# An antibody Fv against a plasmid stabilization protein

The target is a plasmid stabilization protein from Gammaproteobacteria.

Target sequence: MQIRYEKKLLKDIKKLNNDKLKQKLKTIFELFETQNTMETIQNIKKLKSHENYYRLKISDYRLGFHYQNNIITIIRILHRKDIYKKFP

Starting Fv, with each chain numbered sequentially: VH: QVQLQESGPGLVKPSETLSLTCTVSGGSISGYAWSWIRQPPGKGLEWIGYIFYNGNPYYNPSLKSRVTISVDTAKNQFSLNLNSVTAADTAVYYCARIIVEDLGGLLGPGGMDVWGQGTPVTVSS VL: DIVMTQSPLSLPVTPGEPASMSCRSSQSDPLEQLLASVDWYLQKPGQSPQLLIYLNSTRASGVSDRFSGSGSGTNFTLKISRVEAEDVGVYYCMQLNQTLTTFGPGTKVDIK

Here is the predicted structure of the unmutated complex.
């Protein structure tokens, strides 16, 4: 799959003072690149109120992204308490 | 204590295939990733590629068209084939184990924590 | 393709004193820079390389706490708090990536 990302993802990642979490993100992004479908990727939930929007659980954080036409656009990485207010 | 040992011919003719095997002793090949690295005479280290024990390889793009790495879990070995060699492929070849980190159910590669002694290979007529 | 550079290429040291060396990546993508990690290896004369630091700052098992790694983005540093004679050799940084792994050219550490 093709990966894109929004500028605000960069700000979110800079706030993460956790090398283990950053390593998990790197692994997840590499998994997205190598997979032909999201069905092989676990822990993904589709947002009911927004078509083609998804979140992925990573510890206490959630990775928010859009997926359409084999393109994943990564938008946010936020604490679970903040994701529903600020994503999409 | 885990030990790695490279084996194979020390002399290979140009245009032929270089074939090396790394034997893992004192530990299991399963659950790790495994790398090949080379060092031309008087030069630095060059990564060739690595493979997870379950058969997923990753190769240096500059070598990808000529290289194959494979694993044989039953023999506790992994191997390197490099096709169509030239004098530029003359080097010491190392095998190494890659640490795999558990990241809350996701596996990420760490460093190469165990290395073989290296085996010199010369490509010459 | 990512190029790794190291500075200095030659580092004369005095035992008992601190030493520092750096590694730089040519990565231009801001996301890849934020997620970047490097390993550090020492190759002593006539020996195979040995792992010192991985994932920027994690010391390998059995490695002296005199060695520390730091950095982010495109700039990474290895420090030795007190140099010992057995620290002589070539220090390589390596950028770890599933699709591309690249070594730097090395920093040769010698006793003055």

Every structure and every effect on binding described here is a computational prediction, not a measurement.

## The leucines of CDR-L1 and CDR-H3

The first mutant combines heavy Gly108Tyr with light Leu34Trp and Leu35Glu. The glycine grazes target Gln23 and Thr27. Light Leu34 rests on target Leu10, Ile13 and Lys14, while light Leu35 nestles among target Ile13, Lys22, Leu25, Lys26 and Phe29. The mutant scores far below the starting design, which remains the incumbent, the best so far. No reliable pose emerges. Burying a carboxylate is a likely cost, though either new ring could also crowd the interface.

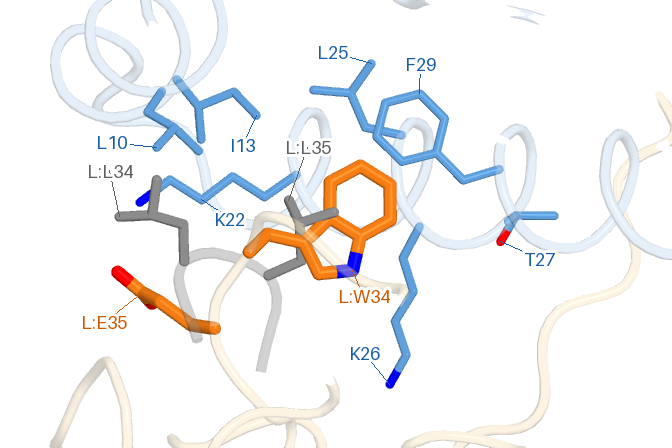
Light Leu34Trp and Leu35Glu, overlaid on the earlier pose near target Leu10, Ile13, Leu25 and Phe29, with old side chains gray, new ones orange and target residues blue. Throughout, dashed lines are the polar contacts of just the one model drawn; the text follows the consensus of the predictions, so the two can differ.

The next mutant carries heavy Leu103Ile with light Leu31Tyr and Leu34Glu. Heavy Leu103 lies against target Gln23 and Lys24, and light Leu31 against target Tyr5, Leu9, Leu10 and Phe29, beside the patch under light Leu34. The result is a poorer predicted binder. The isoleucine shifts toward target Thr27 and Ile28, the glutamate pairs with target Lys22, and the tyrosine hydrogen-bonds to the backbone of target Glu6 but leaves Phe29. The new polar bonds may not repay the disturbed hydrophobic packing.

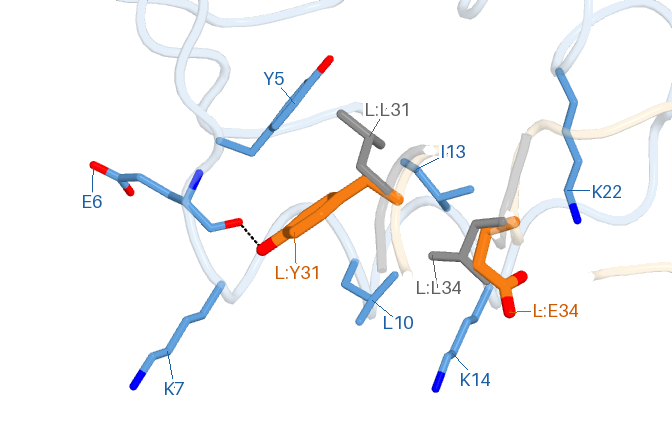
Light Leu31Tyr and Leu34Glu with target Tyr5, Glu6, Leu10 and Lys22.

## CDR-L3 and the other light-chain loops

Light Thr99Phe replaces a residue with no consistent target contact. The mutant scores level with the incumbent. The ring reaches target Glu30 and Thr34, a polar surface that probably offers it little reward.

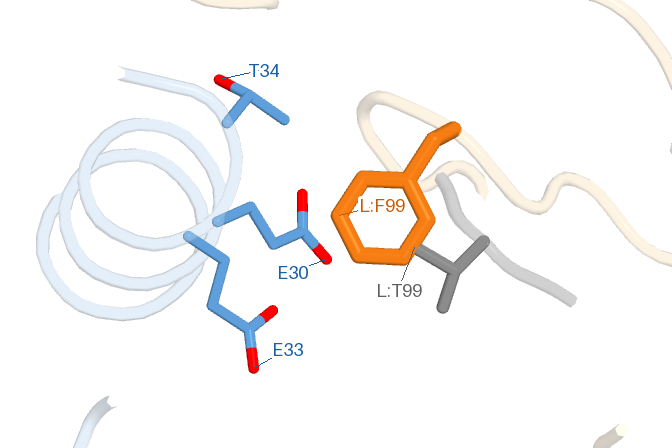
Light Thr99Phe beside target Glu30, Glu33 and Thr34.

Light Leu31Asn, Leu55Arg and Gln98Lys come together. Light Leu31 occupies the patch around target Tyr5 and Phe29, light Leu55 touches target Gln23, and light Gln98 makes a backbone hydrogen bond to target Glu30. The set is predicted to destabilize the complex severely, and the Fv cannot be placed with confidence. Lost hydrophobic contact and added positive charge near a lysine-rich surface are both plausible causes.

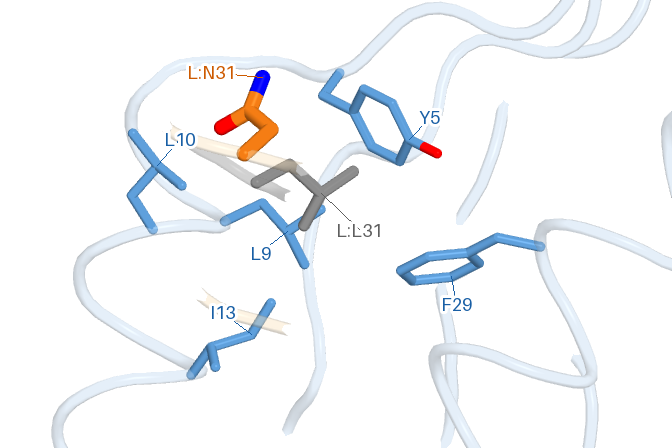
Light Leu31Asn among target Tyr5, Leu9, Leu10, Ile13 and Phe29.

## Along the target's helices

Heavy Gly108Val adds a side chain where glycine only skims target Gln23 and Thr27. Predicted binding is essentially unchanged. The valine settles against target Gln23, Lys24 and Thr27, so a small branched group appears to fit without being decisive alone.

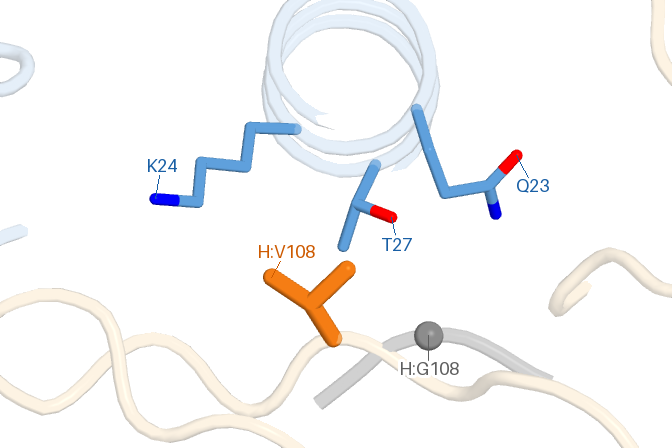
Heavy Gly108Val facing target Gln23, Lys24 and Thr27.

Light Pro30Glu alters a residue that leans on target Leu10. This mutant scores about the same as the incumbent. The glutamate keeps that contact and forms a salt bridge with target Lys14, whose benefit may be offset by the cost of shedding water.

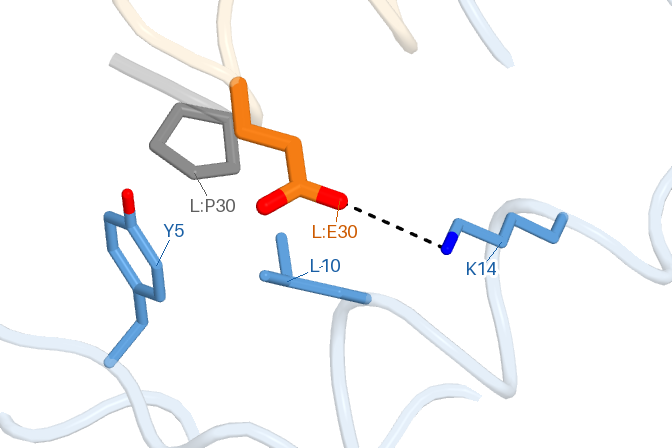
Light Pro30Glu with target Tyr5, Leu10 and Lys14.

Heavy Leu103Phe enlarges a residue that touches target Gln23 and Lys24 and makes a backbone hydrogen bond to the latter. It is neither a better nor a poorer predicted binder. The ring adds target Thr27 but the hydrogen bond disappears, perhaps an even trade.

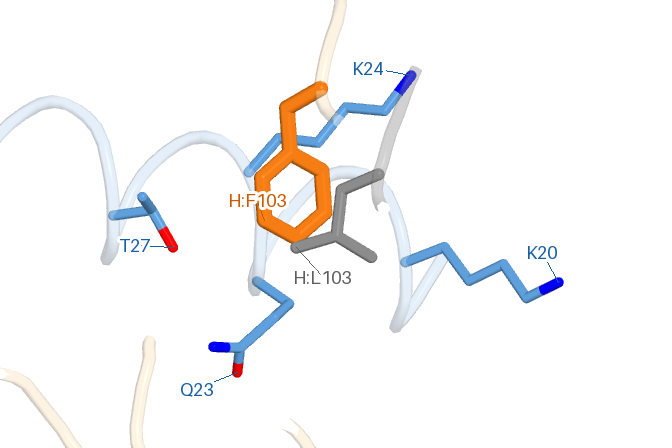
Heavy Leu103Phe near target Lys20, Gln23, Lys24 and Thr27.

Another mutant joins heavy Gly108Thr, at the glancing contact with target Gln23 and Thr27, to light Asp29Glu and Leu35Asp. Light Asp29 hydrogen-bonds to target Tyr5, and light Leu35 fills the pocket lined by target Ile13, Leu25 and Phe29. It scores far below the incumbent and yields no trustworthy pose. Both mutants with an acid at light 35 thus behave alike, suggesting that the pocket rejects charge, although neither isolates that change.

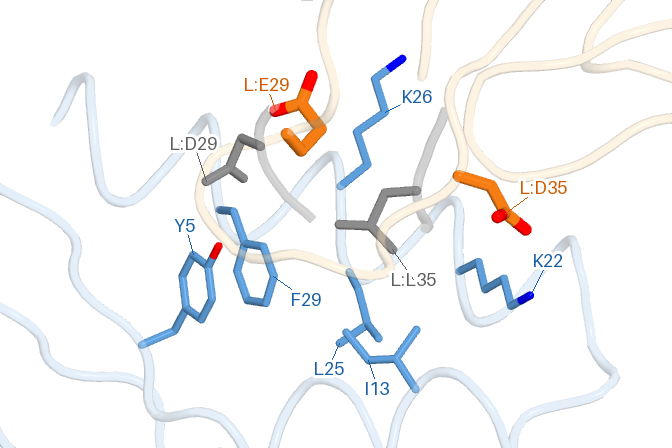
Light Leu35Asp and Asp29Glu, overlaid on the earlier pose near target Tyr5, Ile13, Leu25 and Phe29.

## CDR-L2 and the patch at target Tyr5

Light Ser57Tyr puts a ring where serine just brushes target Asp19. Predicted stability holds steady. The tyrosine lies more fully against that aspartate, but covering a charged group probably earns little.

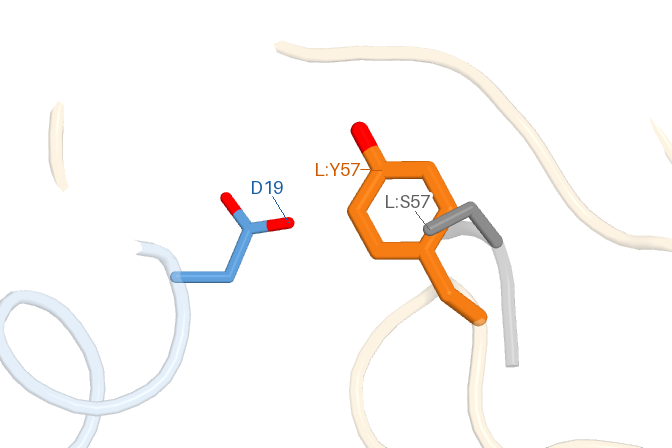
Light Ser57Tyr beside target Asp19.

Heavy Leu103Val accompanies light Asp29Gly and Leu55Pro. On the target, the first of the old residues touches Gln23 and Lys24, the second Tyr5, and the third Gln23. The mutant scores on a par with the incumbent. The valine meets target Lys24 and Ile28, the proline spans target Asp19, Lys20 and Gln23, and the hydrogen bond to target Tyr5 is gone. These positions seem tolerant, though gains could be masking losses.

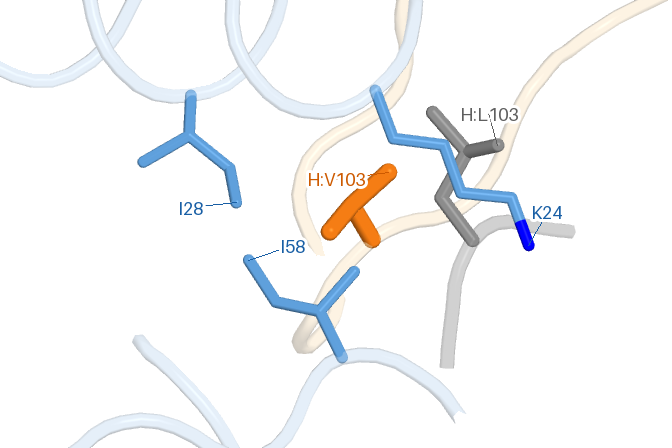
Heavy Leu103Val near target Lys24, Ile28 and Ile58, with the old binder overlaid on the new pose.

Light Leu31Lys changes only the leucine lying on target Tyr5, Leu9, Leu10 and Phe29. It is predicted to destabilize the complex. The lysine retains the aromatic contacts but loses the target leucines, and neighboring light Asp29 and Pro30 lose their contacts too. Together with the tyrosine and asparagine mutants, this suggests that the site prefers a wholly nonpolar side chain.

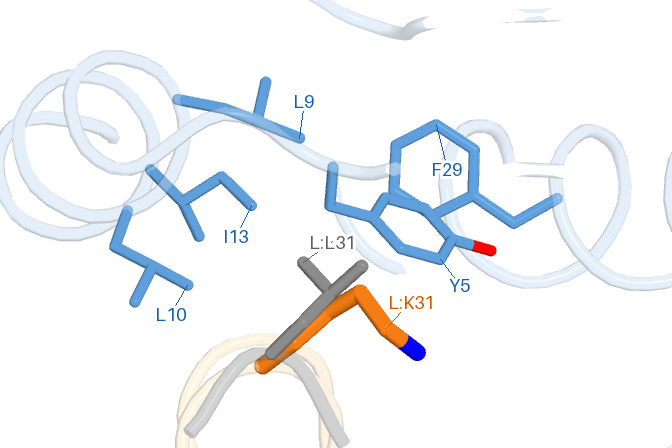
Light Leu31Lys among target Tyr5, Leu9, Leu10, Ile13 and Phe29.

## The heavy-chain loops and CDR-L1

Heavy Ile99Asp and Gly108Val are combined with light Pro30Glu. The isoleucine has no lasting target contact, the glycine grazes target Gln23 and Thr27, and the proline touches target Leu10. This mutant is a better predicted binder and becomes the incumbent, carrying all three changes forward.

The valine covers target Lys24 and Thr27, the new glutamate pairs with target Lys14, and heavy Glu101 gains a salt bridge to target Lys24. The aspartate still has no steady partner on the target, but it may adjust CDR-H3 or complement the target's lysines from a distance. Since the other two changes are each neutral alone, either the aspartate matters or small effects add up.

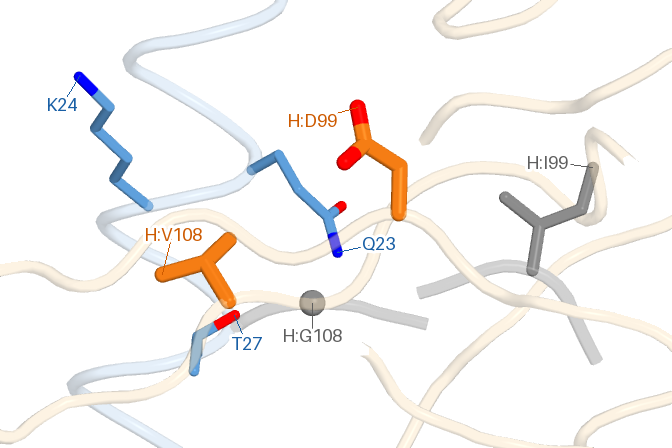
Heavy Gly108Val and Ile99Asp with target Gln23, Lys24 and Thr27.

Heavy Asn56Arg lengthens a CDR-H2 residue that makes no regular contact with the target. It scores level with the new incumbent. The arginine only just reaches target Leu31 and Gln35, probably too loosely to matter.

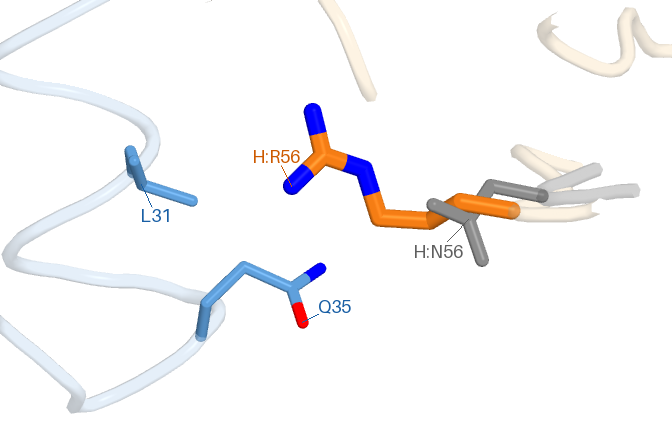
Heavy Asn56Arg near target Leu31 and Gln35.

Heavy Gly104Leu and Val108Asn arrive with light Leu34Tyr. The glycine skims target Ile41, Gln42 and Asn43, the valine rests on target Lys24 and Thr27, and the leucine on target Leu10, Ile13 and Lys14. The combination is a much poorer predicted binder. Heavy Leu104 finds target Asn43 and Leu56, and the asparagine hydrogen-bonds to target Thr27, but the tyrosine loses target Ile13. Poorer nonpolar packing in CDR-L1 may contribute, as may the loss of the valine.

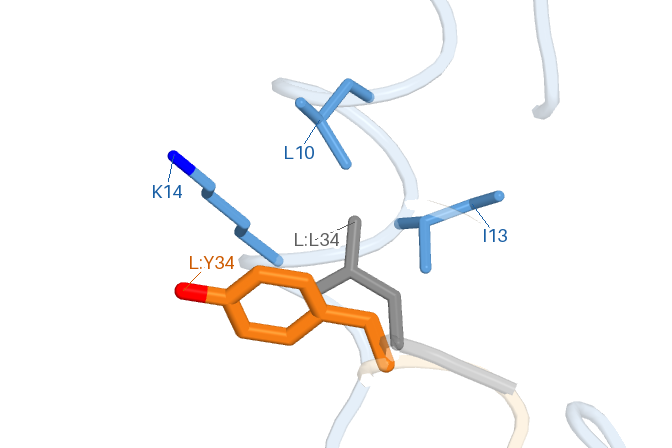
Light Leu34Tyr with target Leu10, Ile13 and Lys14.

Heavy Glu101Pro is grouped with light Asp29Arg and Leu34Phe. The glutamate bridges target Lys20 and Lys24, the aspartate now only brushes target Tyr5, and the leucine covers target Leu10, Ile13 and Lys14. These changes are predicted to destabilize the complex greatly. The proline forfeits the salt bridges, the arginine scarcely reaches target Glu33, and the phenylalanine, like tyrosine, misses target Ile13. Weaker charge pairing and an ill-fitting ring could both be responsible.

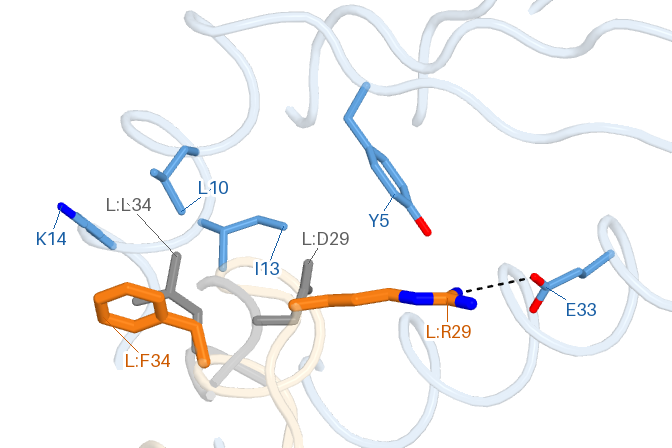
Light Leu34Phe and Asp29Arg with target Tyr5, Leu10, Ile13, Lys14 and Glu33.

Heavy Leu107Phe replaces a residue in marginal contact with target Thr27. The predicted complex is about as stable as before. The ring's contact is equally marginal, so the extra bulk presumably goes unused.

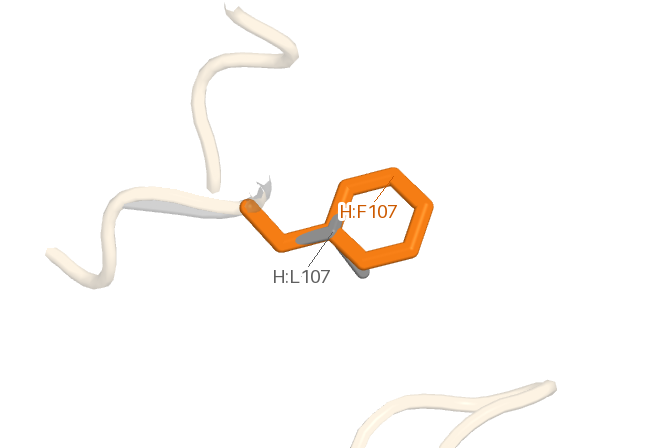
Heavy Leu107Phe, with no target residue near enough to be drawn.

Heavy Val108Met comes with light Leu34Met and Asn97Tyr. The valine contacts target Lys24 and Thr27, the leucine target Leu10, Ile13 and Lys14, and the asparagine, faintly, target Lys26 and Glu30. The mutant scores below the incumbent. Light Met34 keeps the leucine's partners and the tyrosine leans on target Lys26, but heavy Met108 leaves target Thr27, and light Glu30 loses its salt bridge to target Lys14. Flexible methionines may fit less snugly than branched residues, though no single change can be blamed.

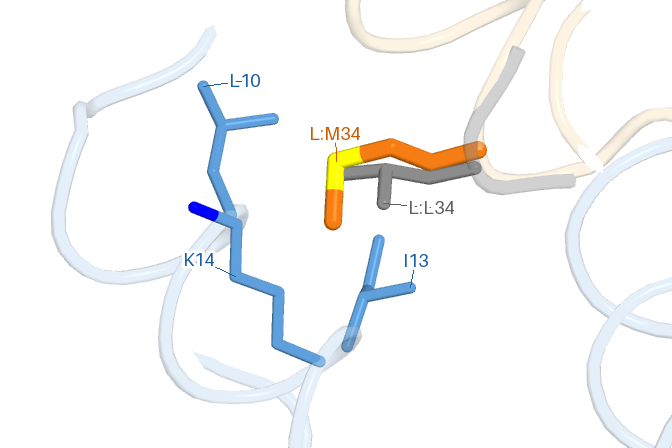
Light Leu34Met with target Leu10, Ile13 and Lys14.

Heavy Gly110Phe adds a ring at a CDR-H3 position with no persistent target contact. It is predicted to stabilize the complex, and the mutant becomes the incumbent. The phenylalanine lies against target Lys20 and Gln23, and light Leu96 regains a backbone hydrogen bond to target Lys26. The ring probably fills unused space over the methylene groups of its two long, polar partners.

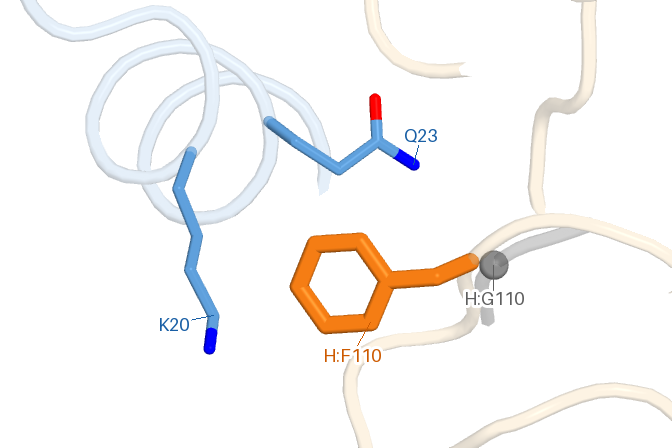
Heavy Gly110Phe beside target Lys20 and Gln23.

## The whole interface

The best design carries heavy Ile99Asp, Gly108Val and Gly110Phe with light Pro30Glu. It scores far above the starting Fv, and its interface is predicted with confidence.

Final Fv: VH: QVQLQESGPGLVKPSETLSLTCTVSGGSISGYAWSWIRQPPGKGLEWIGYIFYNGNPYYNPSLKSRVTISVDTAKNQFSLNLNSVTAADTAVYYCARIDVEDLGGLLVPFGMDVWGQGTPVTVSS VL: DIVMTQSPLSLPVTPGEPASMSCRSSQSDELEQLLASVDWYLQKPGQSPQLLIYLNSTRASGVSDRFSGSGSGTNFTLKISRVEAEDVGVYYCMQLNQTLTTFGPGTKVDIK

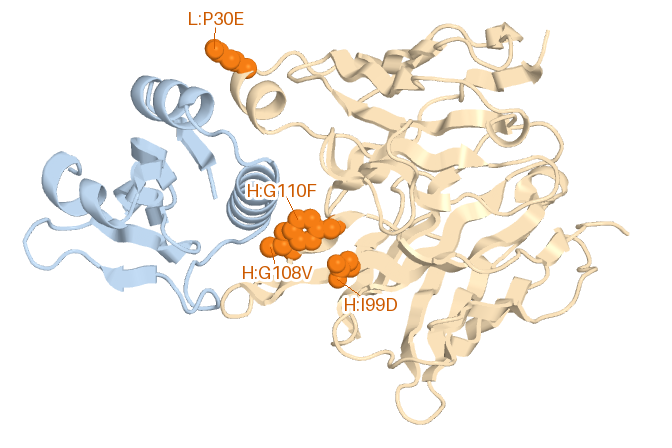
The final complex, with the target pale blue, the binder pale orange and side chains that differ from the start as orange spheres.

The predictions favor a hydrophobic anchor in CDR-L1, with leucines at light 31, 34 and 35 covering target Tyr5, Leu10, Ile13, Leu25 and Phe29. Every mutant that replaces one of them scores lower, although only light 31 is changed alone. Polar or charged residues at light 31, rings at light 34 and acids at light 35 look best avoided.

Around that anchor, the favored design meets the target's lysines with acids: heavy Glu101 for target Lys20 and Lys24, and light Glu30 for target Lys14. Along the target helix from Lys20 to Ile28, it places nonpolar groups, including heavy Leu106, a compact valine at heavy 108 and a phenylalanine at heavy 110. Of the retained changes, only that phenylalanine is shown to improve predicted binding as a single step, while heavy Asp99, heavy Val108 and light Glu30 help as a set. Heavy 103 accepts more than one hydrophobic shape, and extra bulk at peripheral positions, such as light 57 and 99 or heavy 56 and 107, brings no predicted gain.